Replacements in a nanobody against a DUF3764 protein

The site posed a mixed chemical problem: nonpolar side chains from helix, strand and loop lay among lysines and glutamates, so a binder had to cover greasy surface without stranding charged groups. The target was a DUF3764 domain-containing protein from Prochlorococcus marinus, possibly just one domain of it. All structures and outcomes here were computed, and none had experimental confirmation.

Target: MTRKITTLISFNIETKFEEWIKIFDSKESDLRHSEFDIKTLFRGLSKDDPKKFICINQATEANIQKFVKANSKWIKIHKVNFSYMEESSWI

Starting nanobody: QVQLVETGGGLVQPGGSLRLSCTASGFTIKDQYMTWYRQAPGKQRELVAVIDDDGSDANYTDSVRGRFTISRDNTKNMVYLQMNSLKPEDTAVYYCNVLFSQSWGQGTQVTVSS

Predicted starting complex, target first:
Amino acid sequence: MTRKITTLISFNIETKFEEWIKIFDSKESDLRHSEFDIKTLFRGLSKDDPKKFICINQATEANIQKFVKANSKWIKIHKVNFSYMEESSWI
Amino acid sequence: QVQLVETGGGLVQPGGSLRLSCTASGFTIKDQYMTWYRQAPGKQRELVAVIDDDGSDANYTDSVRGRFTISRDNTKNMVYLQMNSLKPEDTAVYYCNVLFSQSWGQGTQVTVSS
Repeated sequence: MTRKITTLISFNIETKFEEWIKIFDSKESDLRHSEFDIKTLFRGLSKDDPKKFICINQATEANIQKFVKANSKWIKIHKVNFSYMEESSWI
Repeated sequence: QVQLVETGGGLVQPGGSLRLSCTASGFTIKDQYMTWYRQAPGKQRELVAVIDDDGSDANYTDSVRGRFTISRDNTKNMVYLQMNSLKPEDTAVYYCNVLFSQSWGQGTQVTVSS
């Protein structure tokens, strides 16, 4: 019964995309997201800005909150640059 | 009832300072990434600052970097935004929130004017 939302998130990565995507696409990342029923629908790199990463996820708001809480150290290790983060949510 | 209440806004001259406070009730901010957003009239709400769960790392949008400082006090369940060298462009309603939360408080108005 809690509705899933689709969330677009963009932010700057601090490494080259080839290095970042090994982390983002890793089995560890998949397991961490799947624990909270977070489905990644798309991920990619901006054509015009080699630091700008986007992902599109589908999950309930509650599960997104739980993911961040449970994975705060993992998020820190990979140094998401929030200075350029943009976020929008869709139903 | 889960609530975030922003306080500390006001009218200030360019170059001045303000300190915003955010008080959380009904939940603990411990283990949460906390944010400040702002929204100027006719514009979309934009991220200003984000702080990790224990305050060891923070990041800022470029327009405020070096002027604003986000901080937290997990024992008081509070988040702060110290705003220095204020510019007219900083005029907005400021909101604190848990990262990725879709529930917004009333915010606090900051007006930077001569």

Numbering ran sequentially along each chain, without an antibody scheme. Initially, the binder's CDR1 lay against the target's helical Val68, Lys69 and Ile75, CDR2 faced Ser72, Lys76 and the loop around Phe82, and CDR3 reached between helix and strands. Each mutant was made from the best design so far, called the parent, and compared with it.

The Asp52Ser+Asp57Leu mutant won on predicted affinity against the starting design. In CDR2, Asp52 had formed a salt bridge with the target's Lys76, which serine only grazed. Leu57 rested against that lysine, whereas Asp57 had made no lasting contact, and the binder's Phe100 gained the target's Phe82. Covering the lysine's hydrocarbon stem may have outweighed the lost ion pair, though neither replacement was tested alone. This became the parent.

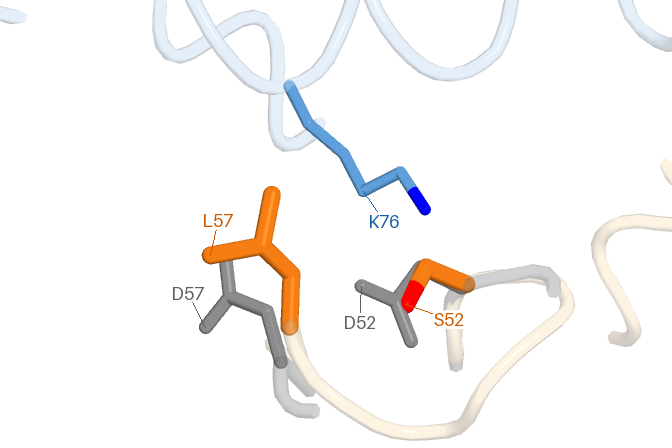
Asp52Ser+Asp57Leu near the target's Lys76, with old side chains gray, new ones orange and target residues blue. The close-ups each come from a single predicted structure, whose polar contacts are dashed; the text follows the consensus of the predictions, so the two can differ.

With Gln32Tyr+Asp53Glu, the modelled interaction suffered. Tyr32 in CDR1 touched the target's Lys69, where glutamine had held no contact, and Glu53 in CDR2 kept the aspartate's hydrogen bond to Ser72 and salt bridge to Lys76. These contacts did not explain the decline. The parent stayed.

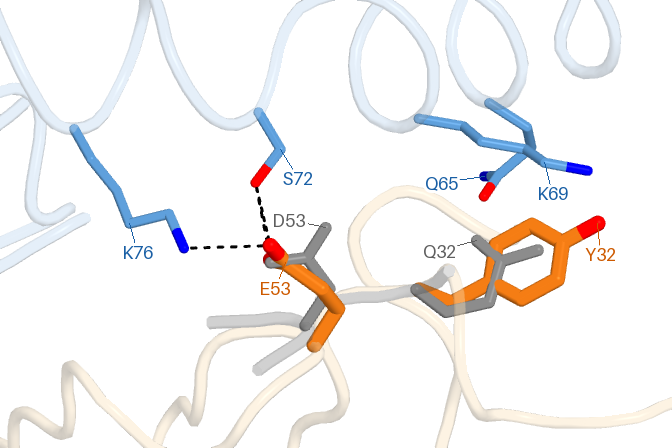
Gln32Tyr+Asp53Glu with the target's Gln65, Lys69, Ser72 and Lys76.

For Asp31Glu+Gln102His, predicted binding improved. Glu31 in CDR1 preserved the aspartate's salt bridge to the target's Lys69. In CDR3, His102 retained glutamine's hydrogen bonds to Glu87 and Ser89 and the backbone bond with Glu61, while adding a further bond to Glu61. Histidine can donate hydrogen bonds to carboxylates, but the longer acid at 31 could equally have helped. Both were carried forward.

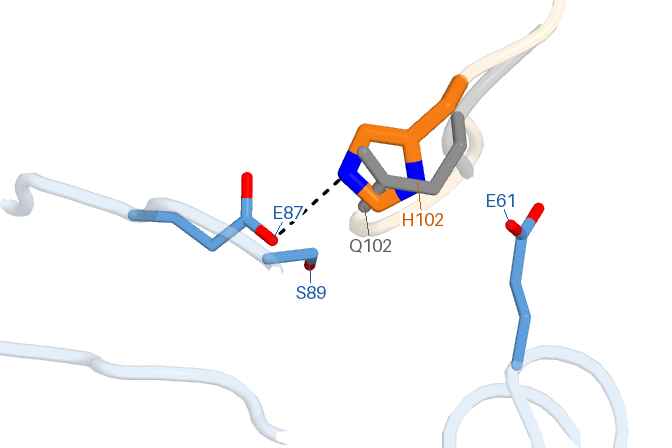
Gln102His with the target's Glu61, Glu87 and Ser89.

Tyr33Phe+Leu99Gly was predicted to reduce binding sharply, and no reliable complex emerged. In the parent, Tyr33 of CDR1 lay against the target's Val68, Ser72 and Phe82, and Leu99 of CDR3 against Phe82 and Met85. Losing a hydroxyl and an entire nonpolar side chain may have hollowed out this patch, and glycine could also have loosened the loop. The pair was dropped.

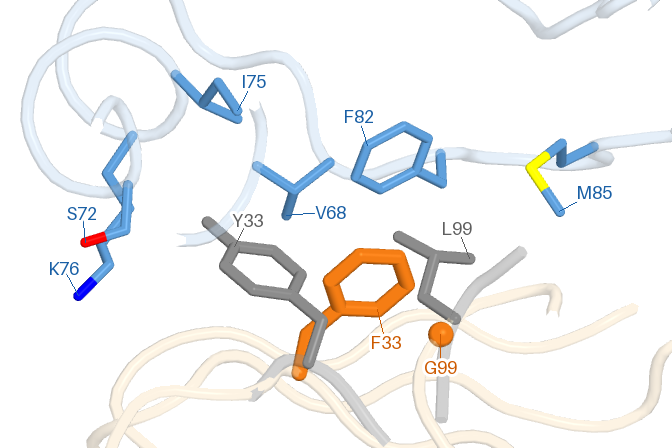
Tyr33Phe+Leu99Gly laid onto the parent's pose, with the target's Val68, Ser72, Ile75, Lys76, Phe82 and Met85.

Tyr33Lys+Asn59Leu produced much weaker computed binding, again without a trustworthy pose. Lysine put a charge where a ring had met the target's Val68 and Phe82, while leucine in CDR2 could not supply Asn59's hydrogen bond to Asn81. Either might have been responsible, and neither was kept.

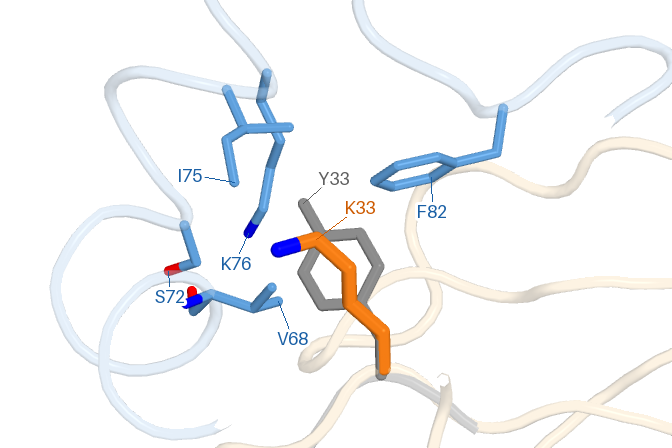
Tyr33Lys laid onto the parent's pose, with the target's Val68, Ser72, Ile75, Lys76 and Phe82.

After Asp54Gln+Leu99Thr, the predicted interface was far less stable and its geometry uncertain. Glutamine removed the charge that CDR2's Asp54 had paired with the target's Lys76, and threonine was shorter and more polar than the leucine against Phe82 and Met85. Both were plausible costs, so blame stayed shared. The parent stood.

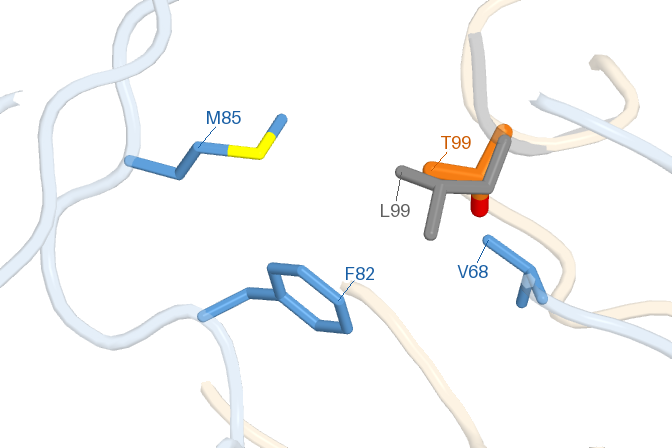
Leu99Thr laid onto the parent's pose, with the target's Val68, Phe82 and Met85.

The Tyr33Arg+Ser101Pro mutant lost heavily on predicted affinity and could not be placed with confidence. Arginine brought positive charge to a largely nonpolar patch near the target's Lys76. Ser101 had only brushed Glu61 and Gln65, but proline could have bent the CDR3 backbone. Both were discarded.

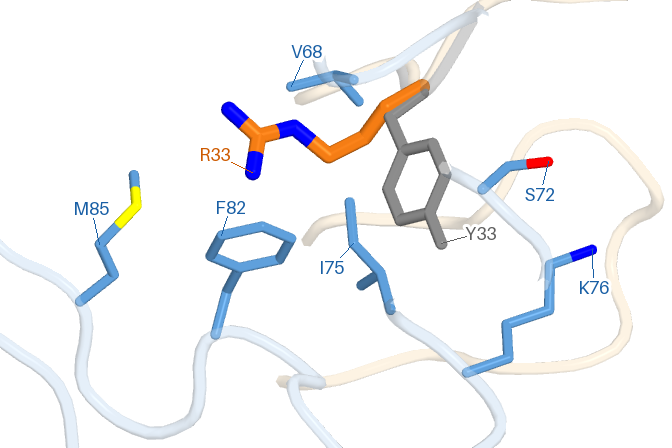
Tyr33Arg laid onto the parent's pose, with the target's Val68, Ser72, Ile75, Lys76, Phe82 and Met85.

With Leu57Trp, the modelled interaction suffered badly. Leucine had lain along the target's Lys76, but tryptophan met Asn81 and Phe82 instead. As this was a lone replacement, it suggested that a bulky ring fitted poorly beside the lysine and that its new contacts did not compensate. Leucine stayed.

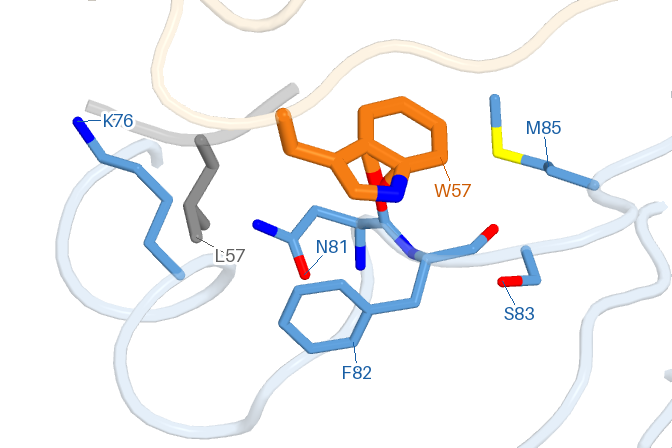
Leu57Trp with the target's Lys76, Asn81, Phe82, Ser83 and Met85.

For Ser52Ile+Ser101Asn, predicted binding deteriorated greatly. Both serines had been marginal at the interface. Ile52 now leaned on the target's Lys76, Asn101 hydrogen-bonded to Gln65, and the binder's Tyr33 gained a bond to Ser72. However, Leu57 lost Lys76 and Asn59 no longer nestled against Asn81. Isoleucine may have crowded out its CDR2 neighbours, although it was not tested alone. The parent remained.

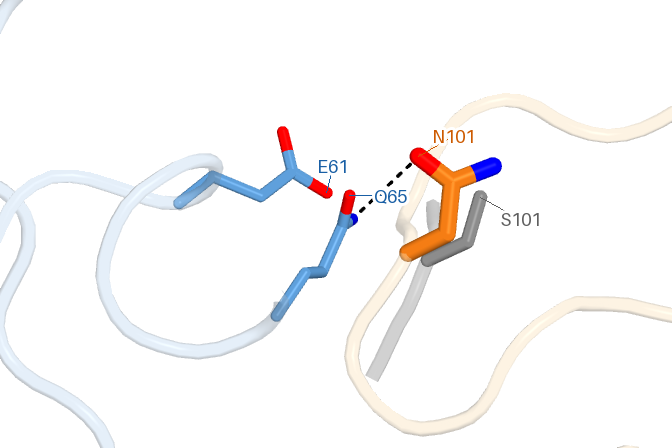
Ser101Asn with the target's Glu61 and Gln65.

Asp53Gln was predicted to cut binding severely, leaving no dependable pose. Asp53 had linked the target's Ser72 and Lys76 through a hydrogen bond and a salt bridge. Glutamine was neutral and longer. Charge probably mattered, and the earlier setback with the pair containing Glu53 left room for length to matter too. Aspartate was retained.

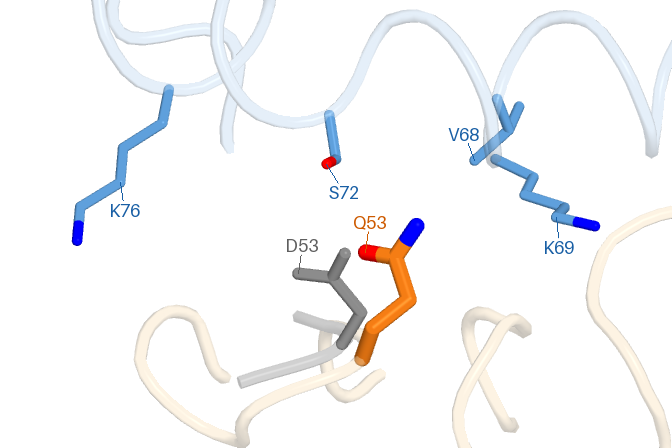
Asp53Gln with the target's Val68, Lys69, Ser72 and Lys76.

Tyr33Trp produced tighter computed binding. Tryptophan kept tyrosine's contacts with the target's Val68 and Phe82, extended to Ile75 and Lys76, and hydrogen-bonded to Ser72, although the binder's Val50 lost touch with Phe82. The indole apparently suited this spot by pairing a broad nonpolar face with a hydrogen-bond donor. This mutant became the parent.

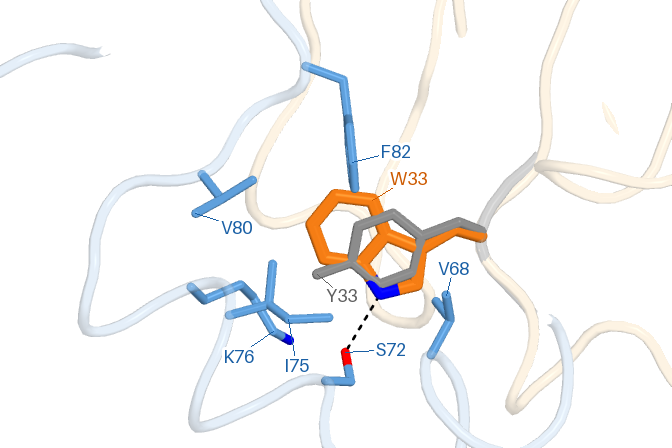
Tyr33Trp with the target's Val68, Ser72, Ile75, Lys76, Val80 and Phe82.

After Leu99Ile+Phe100Tyr, the modelled interface was much less stable. Ile99 touched the target's Val68 in place of Phe82 and Met85. Tyr100 kept Ile9, Ile64, Val68 and Glu87 and added Thr7, but it too lost Phe82 and Met85. The binder's Tyr37 gained a hydrogen bond to Glu87, Asn59 switched its bond from Asn81 to the Phe82 backbone, and Asp62 lost its bond to Tyr84. Altered branching or the added hydroxyl seemed to have shifted CDR3 off the target's loop. Neither was kept.

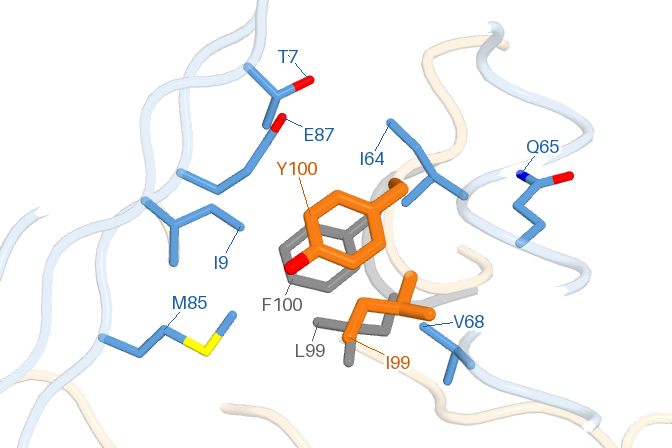
Leu99Ile+Phe100Tyr with the target's Thr7, Ile9, Ile64, Gln65, Val68, Met85 and Glu87.

The Leu57Arg+Phe100Tyr mutant fell far behind the parent on predicted affinity, with no credible placement. Arginine set a like charge where leucine had covered the target's Lys76, and tyrosine brought a hydroxyl into Phe100's mostly nonpolar surroundings. Tyr100 had now featured in two setbacks, but never alone. The parent stayed.

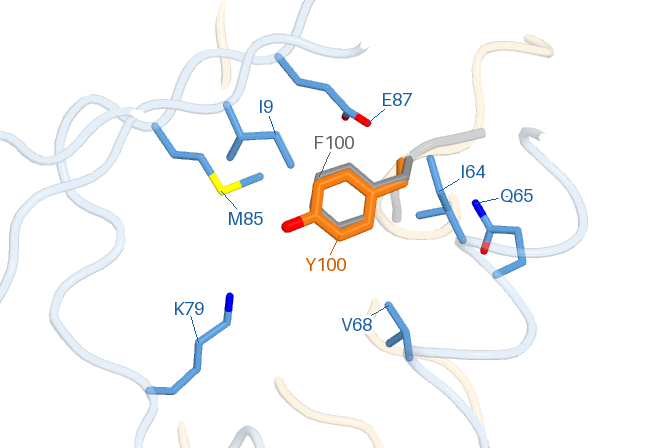
Phe100Tyr with the target's Ile9, Ile64, Gln65, Val68, Lys79, Met85 and Glu87.

With Asp54Ala, the predicted interaction suffered greatly and the pose became unreliable. Asp54's only steady contact had been its salt bridge to the target's Lys76. This lone replacement suggested that the carboxylate was important, consistent with the earlier pair containing Gln54, though an effect on CDR2 shape remained possible. Aspartate was kept.

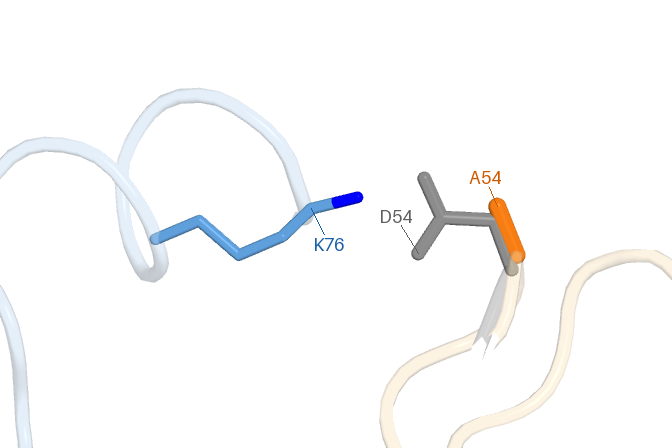
Asp54Ala beside the target's Lys76.

For His102Ser, predicted binding persisted essentially unchanged. Serine kept the hydrogen bonds with the target's Glu61, including the backbone one, but lost those to Glu87 and Ser89. The bonds to the strand therefore seemed dispensable, perhaps because water could replace them. The parent kept histidine.

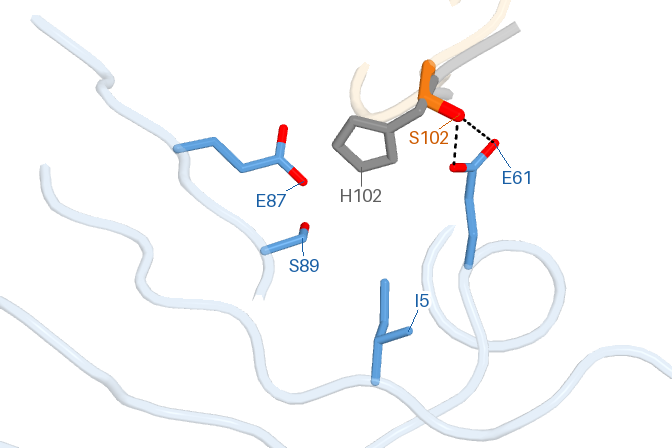
His102Ser with the target's Ile5, Glu61, Glu87 and Ser89.

Leu57Tyr+Leu99Asp was predicted to reduce binding steeply and gave no convincing complex. Tyrosine brought another large ring to the position beside the target's Lys76, and aspartate placed a charge where leucine had met Phe82 and Met85, probably at a high cost in lost hydration. Their effects could not be separated, and both were dropped.

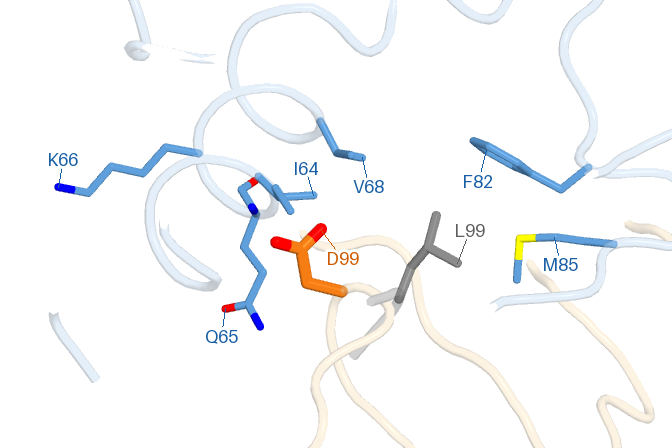
Leu99Asp laid onto the parent's pose, with the target's Ile64, Gln65, Lys66, Val68, Phe82 and Met85.

The best design overall carried Asp31Glu+Tyr33Trp+Asp52Ser+Asp57Leu+Gln102His. Its predicted binding was far better than the starting design's, with moderate confidence in the modelled interface.

Final nanobody: QVQLVETGGGLVQPGGSLRLSCTASGFTIKEQWMTWYRQAPGKQRELVAVISDDGSLANYTDSVRGRFTISRDNTKNMVYLQMNSLKPEDTAVYYCNVLFSHSWGQGTQVTVSS

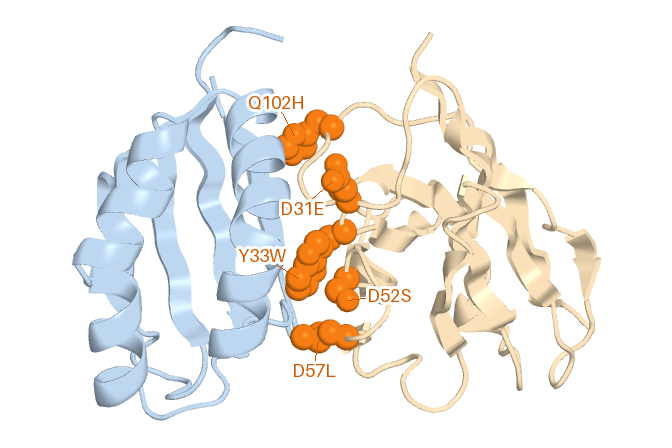
The final complex, with the target pale blue, the binder pale orange and side chains differing from the start as orange spheres.

The predictions favored a nonpolar core with well-placed acids around it. On the binder, Trp33 covered the target's Val68, Ile75 and Phe82 while bonding to Ser72. Leu99 and Phe100 met Phe82 and Met85, with Phe100 also reaching Ile9 and Ile64. Every mutant altering 99 or 100 fared far worse, though always with a second replacement. The target's Lys76 was best served by aspartates at 53 and 54, leucine at 57 and a small residue at 52. At the rim, Glu31 paired with Lys69, Asn59 and Asp62 bonded to the target's loop, and either histidine or serine at 102 satisfied Glu61.

The predictions argued most directly against neutralizing 53 or 54 and against tryptophan at 57. On the evidence of paired replacements, they also discouraged positive charge at 33 or 57, small or polar residues at 99, and tyrosine at 100. Added contacts were no assurance of a gain, particularly where existing ones were displaced.